# Side-chain swaps in a minibinder against the copper chaperone PCu(A)C

The target is the copper chaperone PCu(A)C from Bradyrhizobium, or possibly one domain of it, and the binder is a helical protein of 93 residues.

Target sequence: MTNARVPASDQIGTDLPLVMTIRNDAAEADALLRVRCGFANFAVKHAVDRGEGAPAMREIKSIPIPENKTIELKHDGYHVMLLQTRQKLTDGEKFTCAVVFQKAGTKETEVQVTRTP

Starting binder sequence: SKKEKRLKKKFEKLAKELYKEVEENIDKYPKDEESKEFILELLEIVRRLIKEGKISIETLKQAIRIILNEMDEYPSTPALEEIRKIFEELEKQ

Predicted starting complex, target first:
Amino acid sequence: MTNARVPASDQIGTDLPLVMTIRNDAAEADALLRVRCGFANFAVKHAVDRGEGAPAMREIKSIPIPENKTIELKHDGYHVMLLQTRQKLTDGEKFTCAVVFQKAGTKETEVQVTRTP
Amino acid sequence: SKKEKRLKKKFEKLAKELYKEVEENIDKYPKDEESKEFILELLEIVRRLIKEGKISIETLKQAIRIILNEMDEYPSTPALEEIRKIFEELEKQ
Repeated sequence: MTNARVPASDQIGTDLPLVMTIRNDAAEADALLRVRCGFANFAVKHAVDRGEGAPAMREIKSIPIPENKTIELKHDGYHVMLLQTRQKLTDGEKFTCAVVFQKAGTKETEVQVTRTP
Repeated sequence: SKKEKRLKKKFEKLAKELYKEVEENIDKYPKDEESKEFILELLEIVRRLIKEGKISIETLKQAIRIILNEMDEYPSTPALEEIRKIFEELEKQ
């Protein structure tokens, strides 16, 4: 179950955060491996390191999804960045993206374009 | 820059070779079909963007990292090793 959203953008070729909520009801941890959205060329996964000084983003291979938990993927924690958009994204538009999990497999999710994701 | 253009052209050629190696030797790879299809799609996208002049060196670096992370457990090939060398050079910038 996800509440997936991206910010509206009048620019093509830009990078945008994909914000979503992931619920893992299983008794076993999972991992988000890949995201495929047709409106962007690539997707990367980031962690935010909170050592001394300002938070730093670090690209990671997968996002851990703990068992029996709901987590929100957004800029101040684990998150997904969509790179090089192929089209303008207008507030109110909806797209389908594939999200691939290690245990749960491929899930399609509706992504809402909004001004305040 | 001339160095960036050279690296992009070198990667474009190696990506074509890697695509062919993965496609033709699919039975040798331990990953599932979705992983292999993902790699093939990424290679096609990057090659197209380089050919069209629509990829920055920073985005190329990010794309290569995605590919290498996905192929971490794949058997090594000459093209894959050369791509790793390109990535290492990009990391030093």

The site consists of strands and adjoining loops. Target F42 and V44 offer nonpolar surface, while target R34, R36, E59 and K61 supply charges. The binder faces them mainly with helices 2 and 3.

Nothing here is measured in a laboratory: all structures are computed, and each outcome reflects the predicted quality of the interface. Each trial modifies the incumbent, the best design so far, and is compared with it.

## Trial 1: I45V+I55E+N69T

These swaps are predicted to impair binding. In the starting design, binder I45 rests against target N41 and F42, I55 grazes target Q84, and N69 lies against target K61. The variant cannot be placed reliably, so its contacts are unknown and no single swap can be blamed.

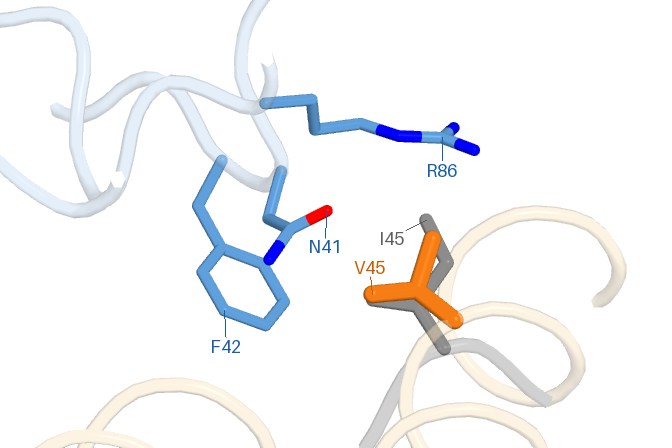
I45V near target N41, F42 and R86, with the old side chain gray, the new one orange and target residues blue. Only one of the repeated predictions is pictured each time, with dashes for its possible hydrogen bonds; the text follows the consensus of the predictions, so the two can differ.

## Trial 2: F38Q+I45P+D72S

This combination is predicted to impair binding severely. It removes the binder's F38 ring from target R34 and R36, I45 from target N41 and F42, and the D72 salt bridge to target K61. Proline may also distort helix 2, but no dependable complex emerges to show this.

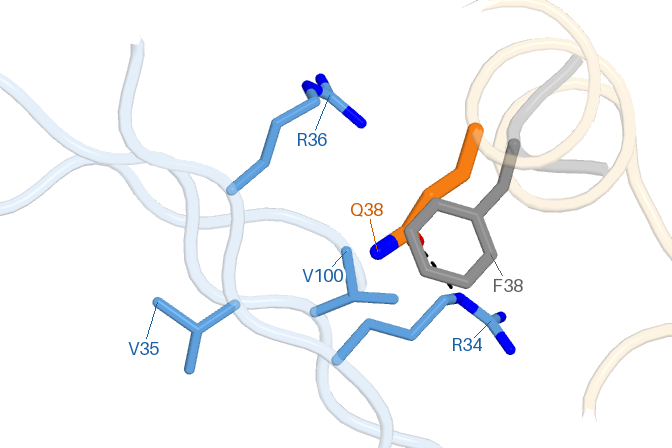
F38Q with target R34, V35, R36 and V100.

## Trial 3: I66V

On its own, I66V is predicted to impair binding. Binder I66 in helix 3 touches target V44, and with valine the binder's placement becomes uncertain. A side chain shorter by one carbon may reach this nonpolar patch less well.

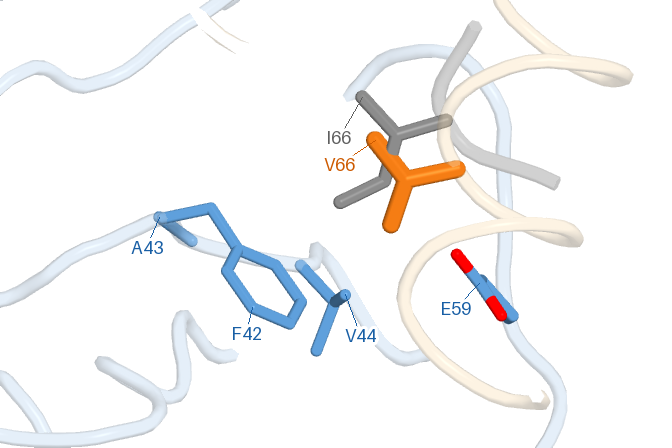
I66V with target F42, A43, V44 and E59.

## Trial 4: N69L

Leucine here is predicted to improve binding. Binder N69 lies against target K61, whereas L69 settles against target E59 and I60, plausibly burying more nonpolar surface at the end of helix 3. N69L enters the incumbent.

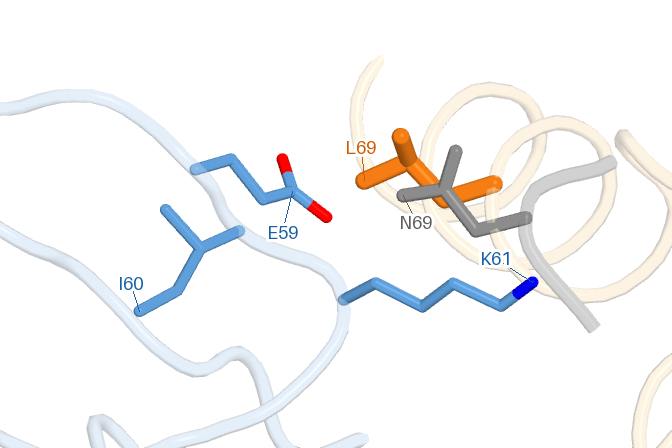
N69L with target E59, I60 and K61.

## Trial 5: E34F

E34F is predicted to impair binding. Binder E34 contacts target R34 and V100 and forms a salt bridge with target R36. The phenylalanine only brushes R34, which suggests that a ring is a poor substitute for an acid among these arginines.

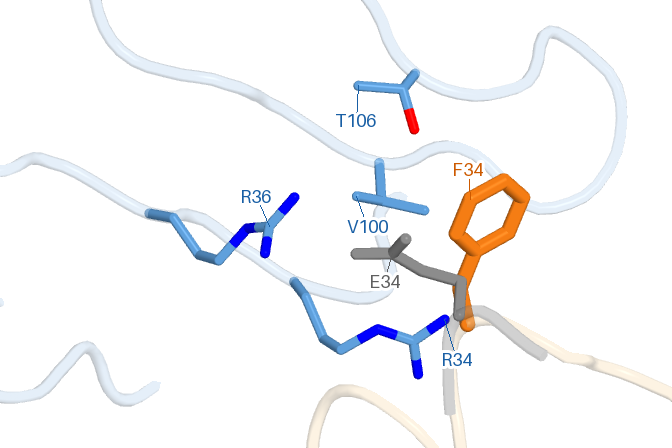
E34F with target R34, R36, V100 and T106.

## Trial 6: E73F

The model predicts that this swap impairs binding. Binder loop residue E73 forms a salt bridge with target K61, and F73 merely leans on that lysine. Binder E34 also loses its packing against target R34. The lost charge pairing is a likely cause.

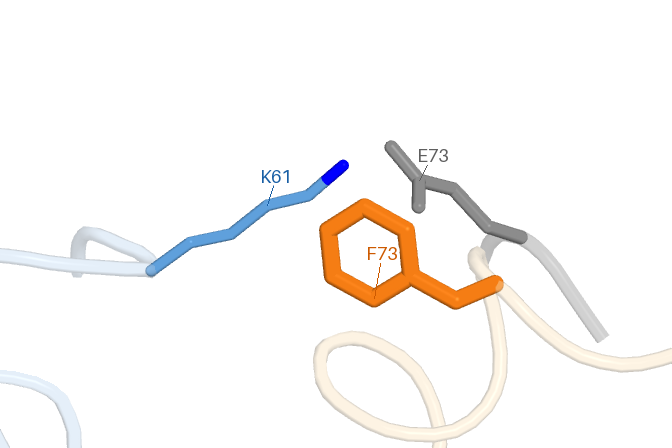
E73F beside target K61.

## Trial 7: L42N+I66E+L69N

Together these swaps are predicted to improve binding. Binder L42 packs against target F42, which N42 hardly reaches. Binder E66 keeps the isoleucine's contact with target V44, loses that with F42, and gains a salt bridge to target K45, though it sits near the like-charged target E59. Binder residue 69, asparagine again, moves from target E59 and I60 back to K61.

Elsewhere, binder I55 meets target F42 and binder Q62 hydrogen-bonds to target H46. The gain cannot be assigned to one swap, and all three carry forward.

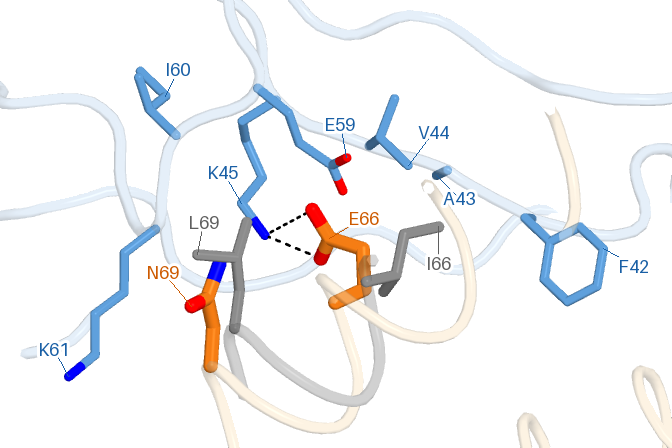
I66E and L69N with target F42, V44, K45, E59, I60 and K61.

## Trial 8: E37D+E66L

This pair is predicted to improve binding. Binder residue 37 only skims target R36 with either acid. L66 gives up the salt bridge to target K45 but escapes the repulsion from target E59, covers target F42 as well as V44, and makes a backbone hydrogen bond with E59. Binder E34 gains a backbone hydrogen bond with target R36. The contacts point to leucine as the likelier contributor, although it is not tested alone. Both swaps join the incumbent.

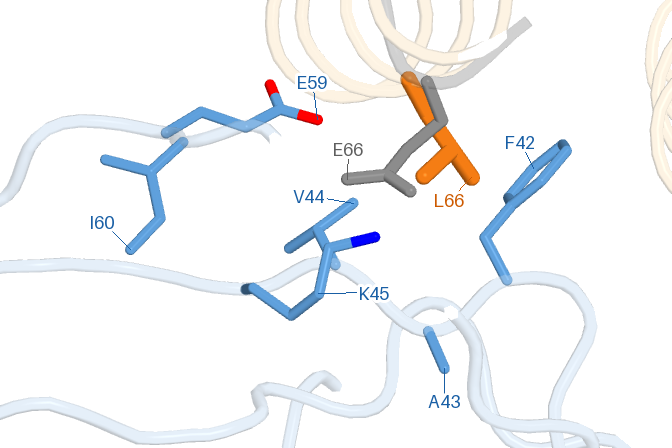
E66L with target F42, V44, K45 and E59.

## Trial 9: F38Y+Q62E+L66A

The three swaps are predicted to impair binding. Binder Y38 stays on target R34 and hydrogen-bonds to the backbone of target A43, but leaves target R36. E62 retains the contact with target L83 and hydrogen-bonds to target H46, yet brings negative charge near target D15 and E59. A66 keeps the backbone bond with E59 but reaches neither target F42 nor V44. Repulsion and lost packing may outweigh the gains, which include binder L49 on target Q84 and binder T59 on L83.

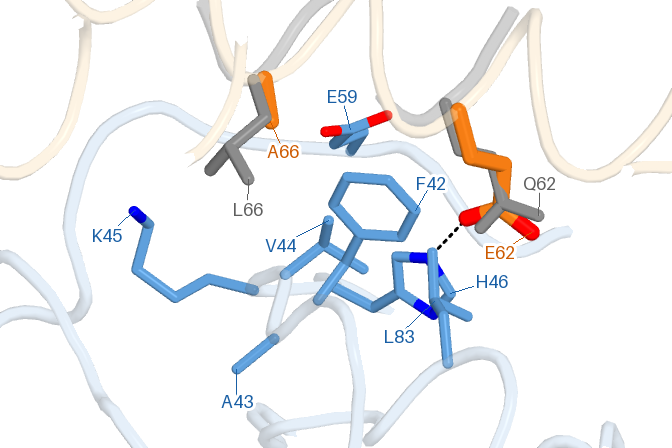
Q62E and L66A with target F42, V44, H46, E59 and L83.

## Trial 10: K31L

K31L is predicted to impair binding sharply. Neither side chain at this binder loop position makes lasting contact with the target. Binder N42 closes on target F42 and binder L66 loses its backbone hydrogen bond with target E59, but these shifts do not explain so large an effect.

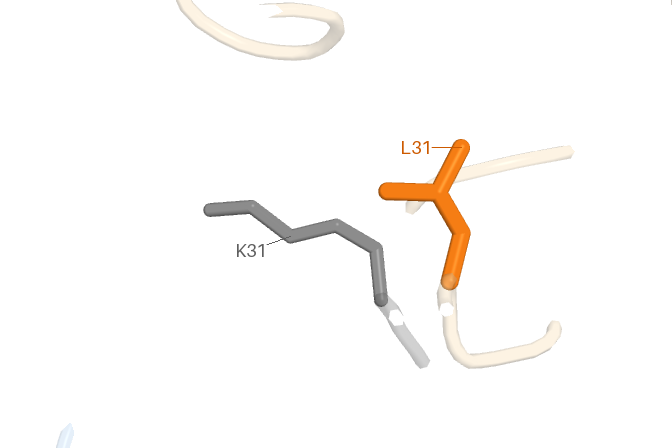
K31L, with no target residue near enough to be drawn.

## Trial 11: K54T+N69A

Binding is predicted to be greatly impaired by this pair. Binder T54 preserves the lysine's backbone hydrogen bond with target Q84, while A69 nearly loses the asparagine's contact with target K61. Again binder N42 moves onto target F42 and the bond between binder L66 and target E59 disappears. Alanine may be too small for position 69, but the swaps are not separated.

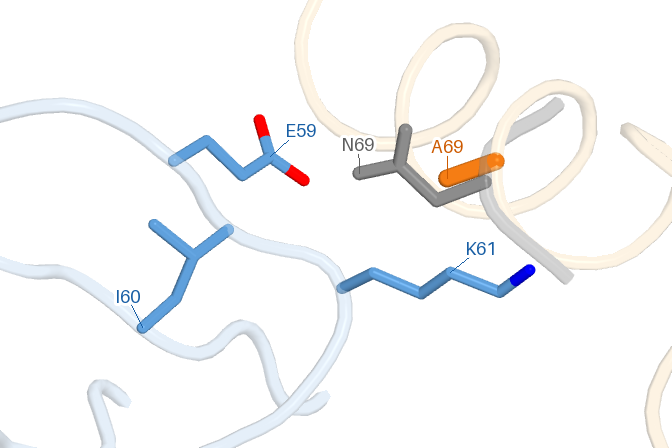
N69A with target E59, I60 and K61.

## Trial 12: S35D+E41D

These swaps are predicted to impair binding. Binder S35 is only marginally in contact with target R34, whereas D35 forms a salt bridge with it, and D41 keeps the salt bridge to target R36. However, binder E34 loses its packing against R34 and its backbone hydrogen bond with R36. The extra charge pair seems to come at the expense of a better arrangement.

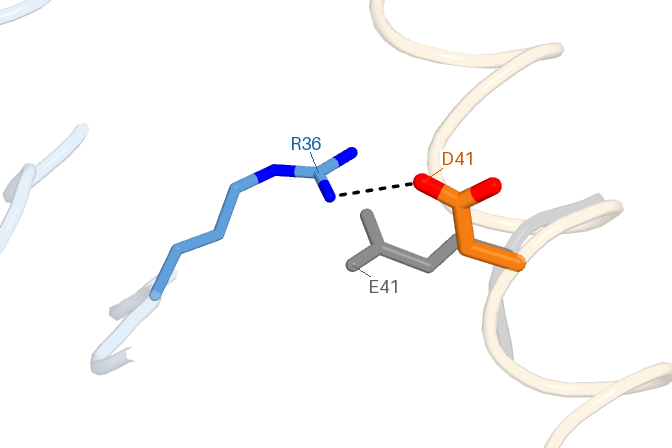
E41D beside target R36.

## Trial 13: R65W+L66H

This pair is predicted to impair binding heavily. Binder R65 lies along target E59 and forms a salt bridge with it, while L66 covers target F42 and V44. Tryptophan lacks the charge and histidine is more polar than leucine, so either could matter. The variant's position is too uncertain to tell.

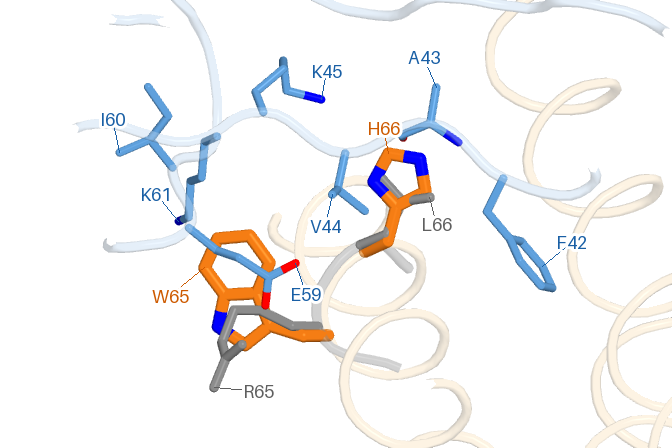
R65W and L66H with target F42, V44, K45, E59 and K61.

## Trial 14: N42V

Valine here is predicted to impair binding. Binder N42 grazes target N41 and F42, while V42 packs against F42. In exchange, binder L49 leaves target N41, and the backbone hydrogen bonds from binder E34 to target R36 and binder L66 to target E59 vanish. Closer contact here may unsettle the fit elsewhere.

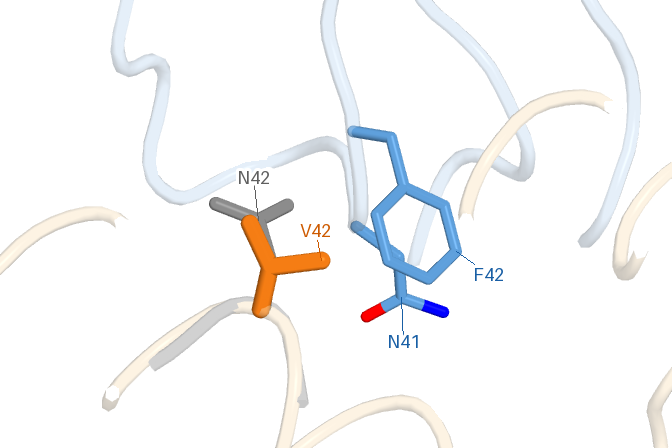
N42V with target N41 and F42.

## Trial 15: D32S

D32S is predicted to improve binding. Both side chains sit at the fringe of target R34, but with serine, binder E34 adds packing against target R36. The effect is probably indirect, perhaps through the loop that leads into helix 2. The swap is retained.

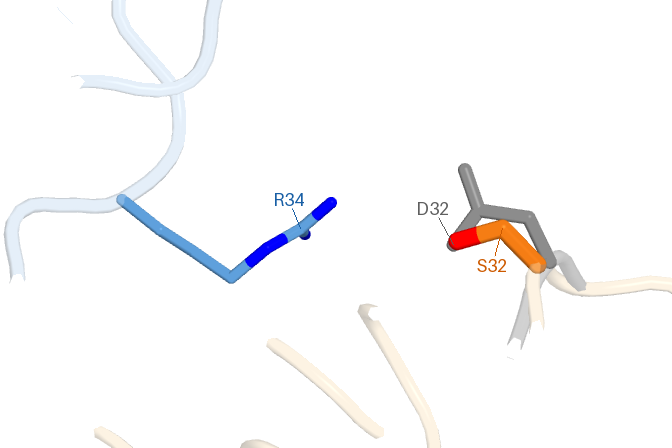
D32S near target R34.

## Trial 16: V46A

Trimming this valine is predicted to impair binding. Binder residue 46 touches target F42 either way, but alanine presumably covers less of the ring.

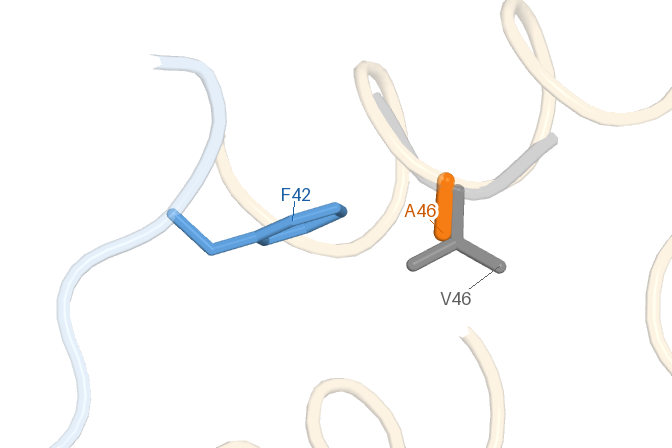
V46A beside target F42.

## Trial 17: E12F+D72E

The prediction is that these swaps impair binding. Binder residue 12, in helix 1, has no persistent target contact before or after. E72 keeps the aspartate's salt bridge with target K61 and adds packing against it. The contacts do not account for the decline.

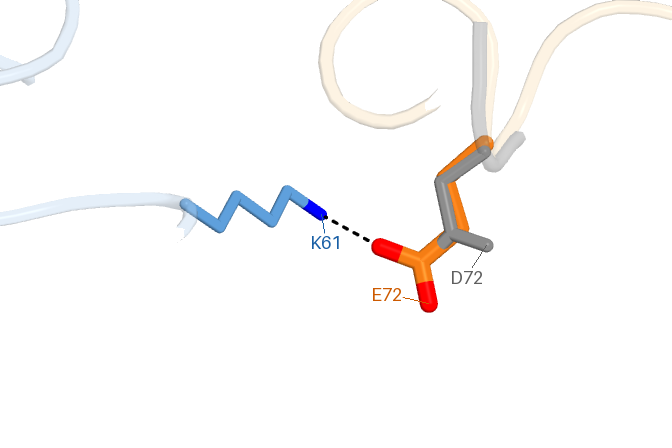
D72E beside target K61.

## Trial 18: K5E+V46A+L66E

This combination is predicted to impair binding. Binder residue 5 stays clear of the target, and A46 still meets target F42. E66 keeps contact with target V44 and pairs with target K45, but trades the backbone hydrogen bond with target E59 for like-charge proximity. Binder N42 gains contact with target F42 and binder T59 with target L83, while binder E34 loses its packing and backbone bond with target R36. Since V46A is unfavorable alone, E66 need not be the cause.

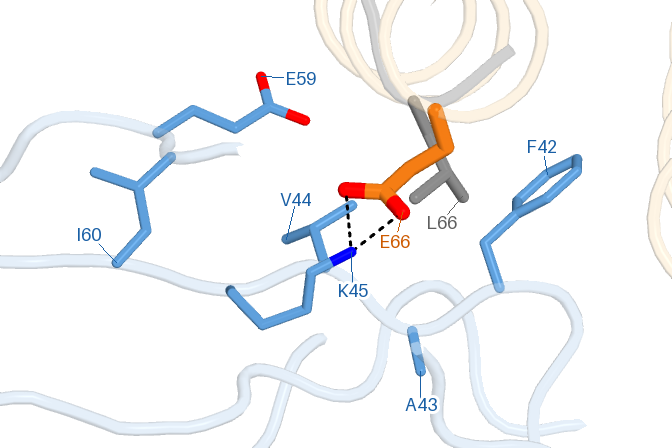
L66E with target F42, V44, K45 and E59.

## Trial 19: E34Q+F38M+D72L

These swaps are predicted to impair binding drastically. They remove the charges that pair binder E34 with target R34 and R36 and binder D72 with target K61, along with the F38 ring that lies against both arginines. No trustworthy complex results, and the individual costs remain unknown.

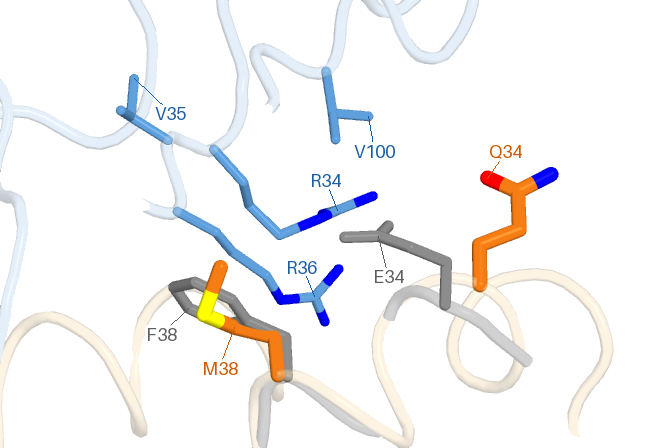
E34Q and F38M, laid onto the earlier design's pose, with target R34, V35, R36 and V100.

## The final design

The best design is that of trial 15, which differs from the start by D32S+E37D+L42N+I66L. It is predicted to bind far better than the start, and its interface is modelled with confidence.

Final binder sequence: SKKEKRLKKKFEKLAKELYKEVEENIDKYPKSEESKDFILENLEIVRRLIKEGKISIETLKQAIRLILNEMDEYPSTPALEEIRKIFEELEKQ

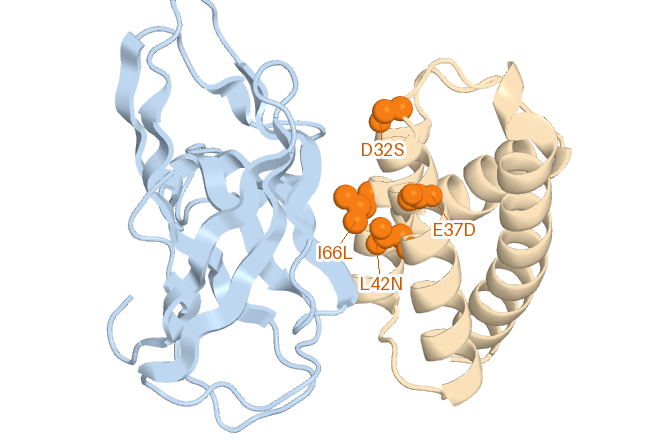
The final complex, with the target pale blue, the binder pale orange and side chains that differ from the start as orange spheres.

## What this target wants from a binder

The predictions favor a nonpolar center, with binder I45, V46, L49, I55 and A63, joined by T59, around target F42. On target V44, they favor leucine at binder position 66. Glutamate there appears in one improved combination, but valine and the combinations containing alanine or histidine fare worse. More contact with F42 is not always preferred, since asparagine outperforms valine at binder position 42.

Around this center, the predictions favor complementary charges. Binder E34, E41 and E70 pair with target R34 and R36, with binder F38 lying against both arginines. Binder D72 pairs with target K61, and binder R65 with target E59. Asparagine and leucine both appear in improved designs at binder position 69, and serine is preferred to aspartate at 32.

The swaps to avoid, on these predictions, are V46A, I66V, aromatic rings in place of binder E34 or E73, and K31L, despite its distance from the target. Extra acids at binder positions 35 and 62 are also suspect, though tested only in combination.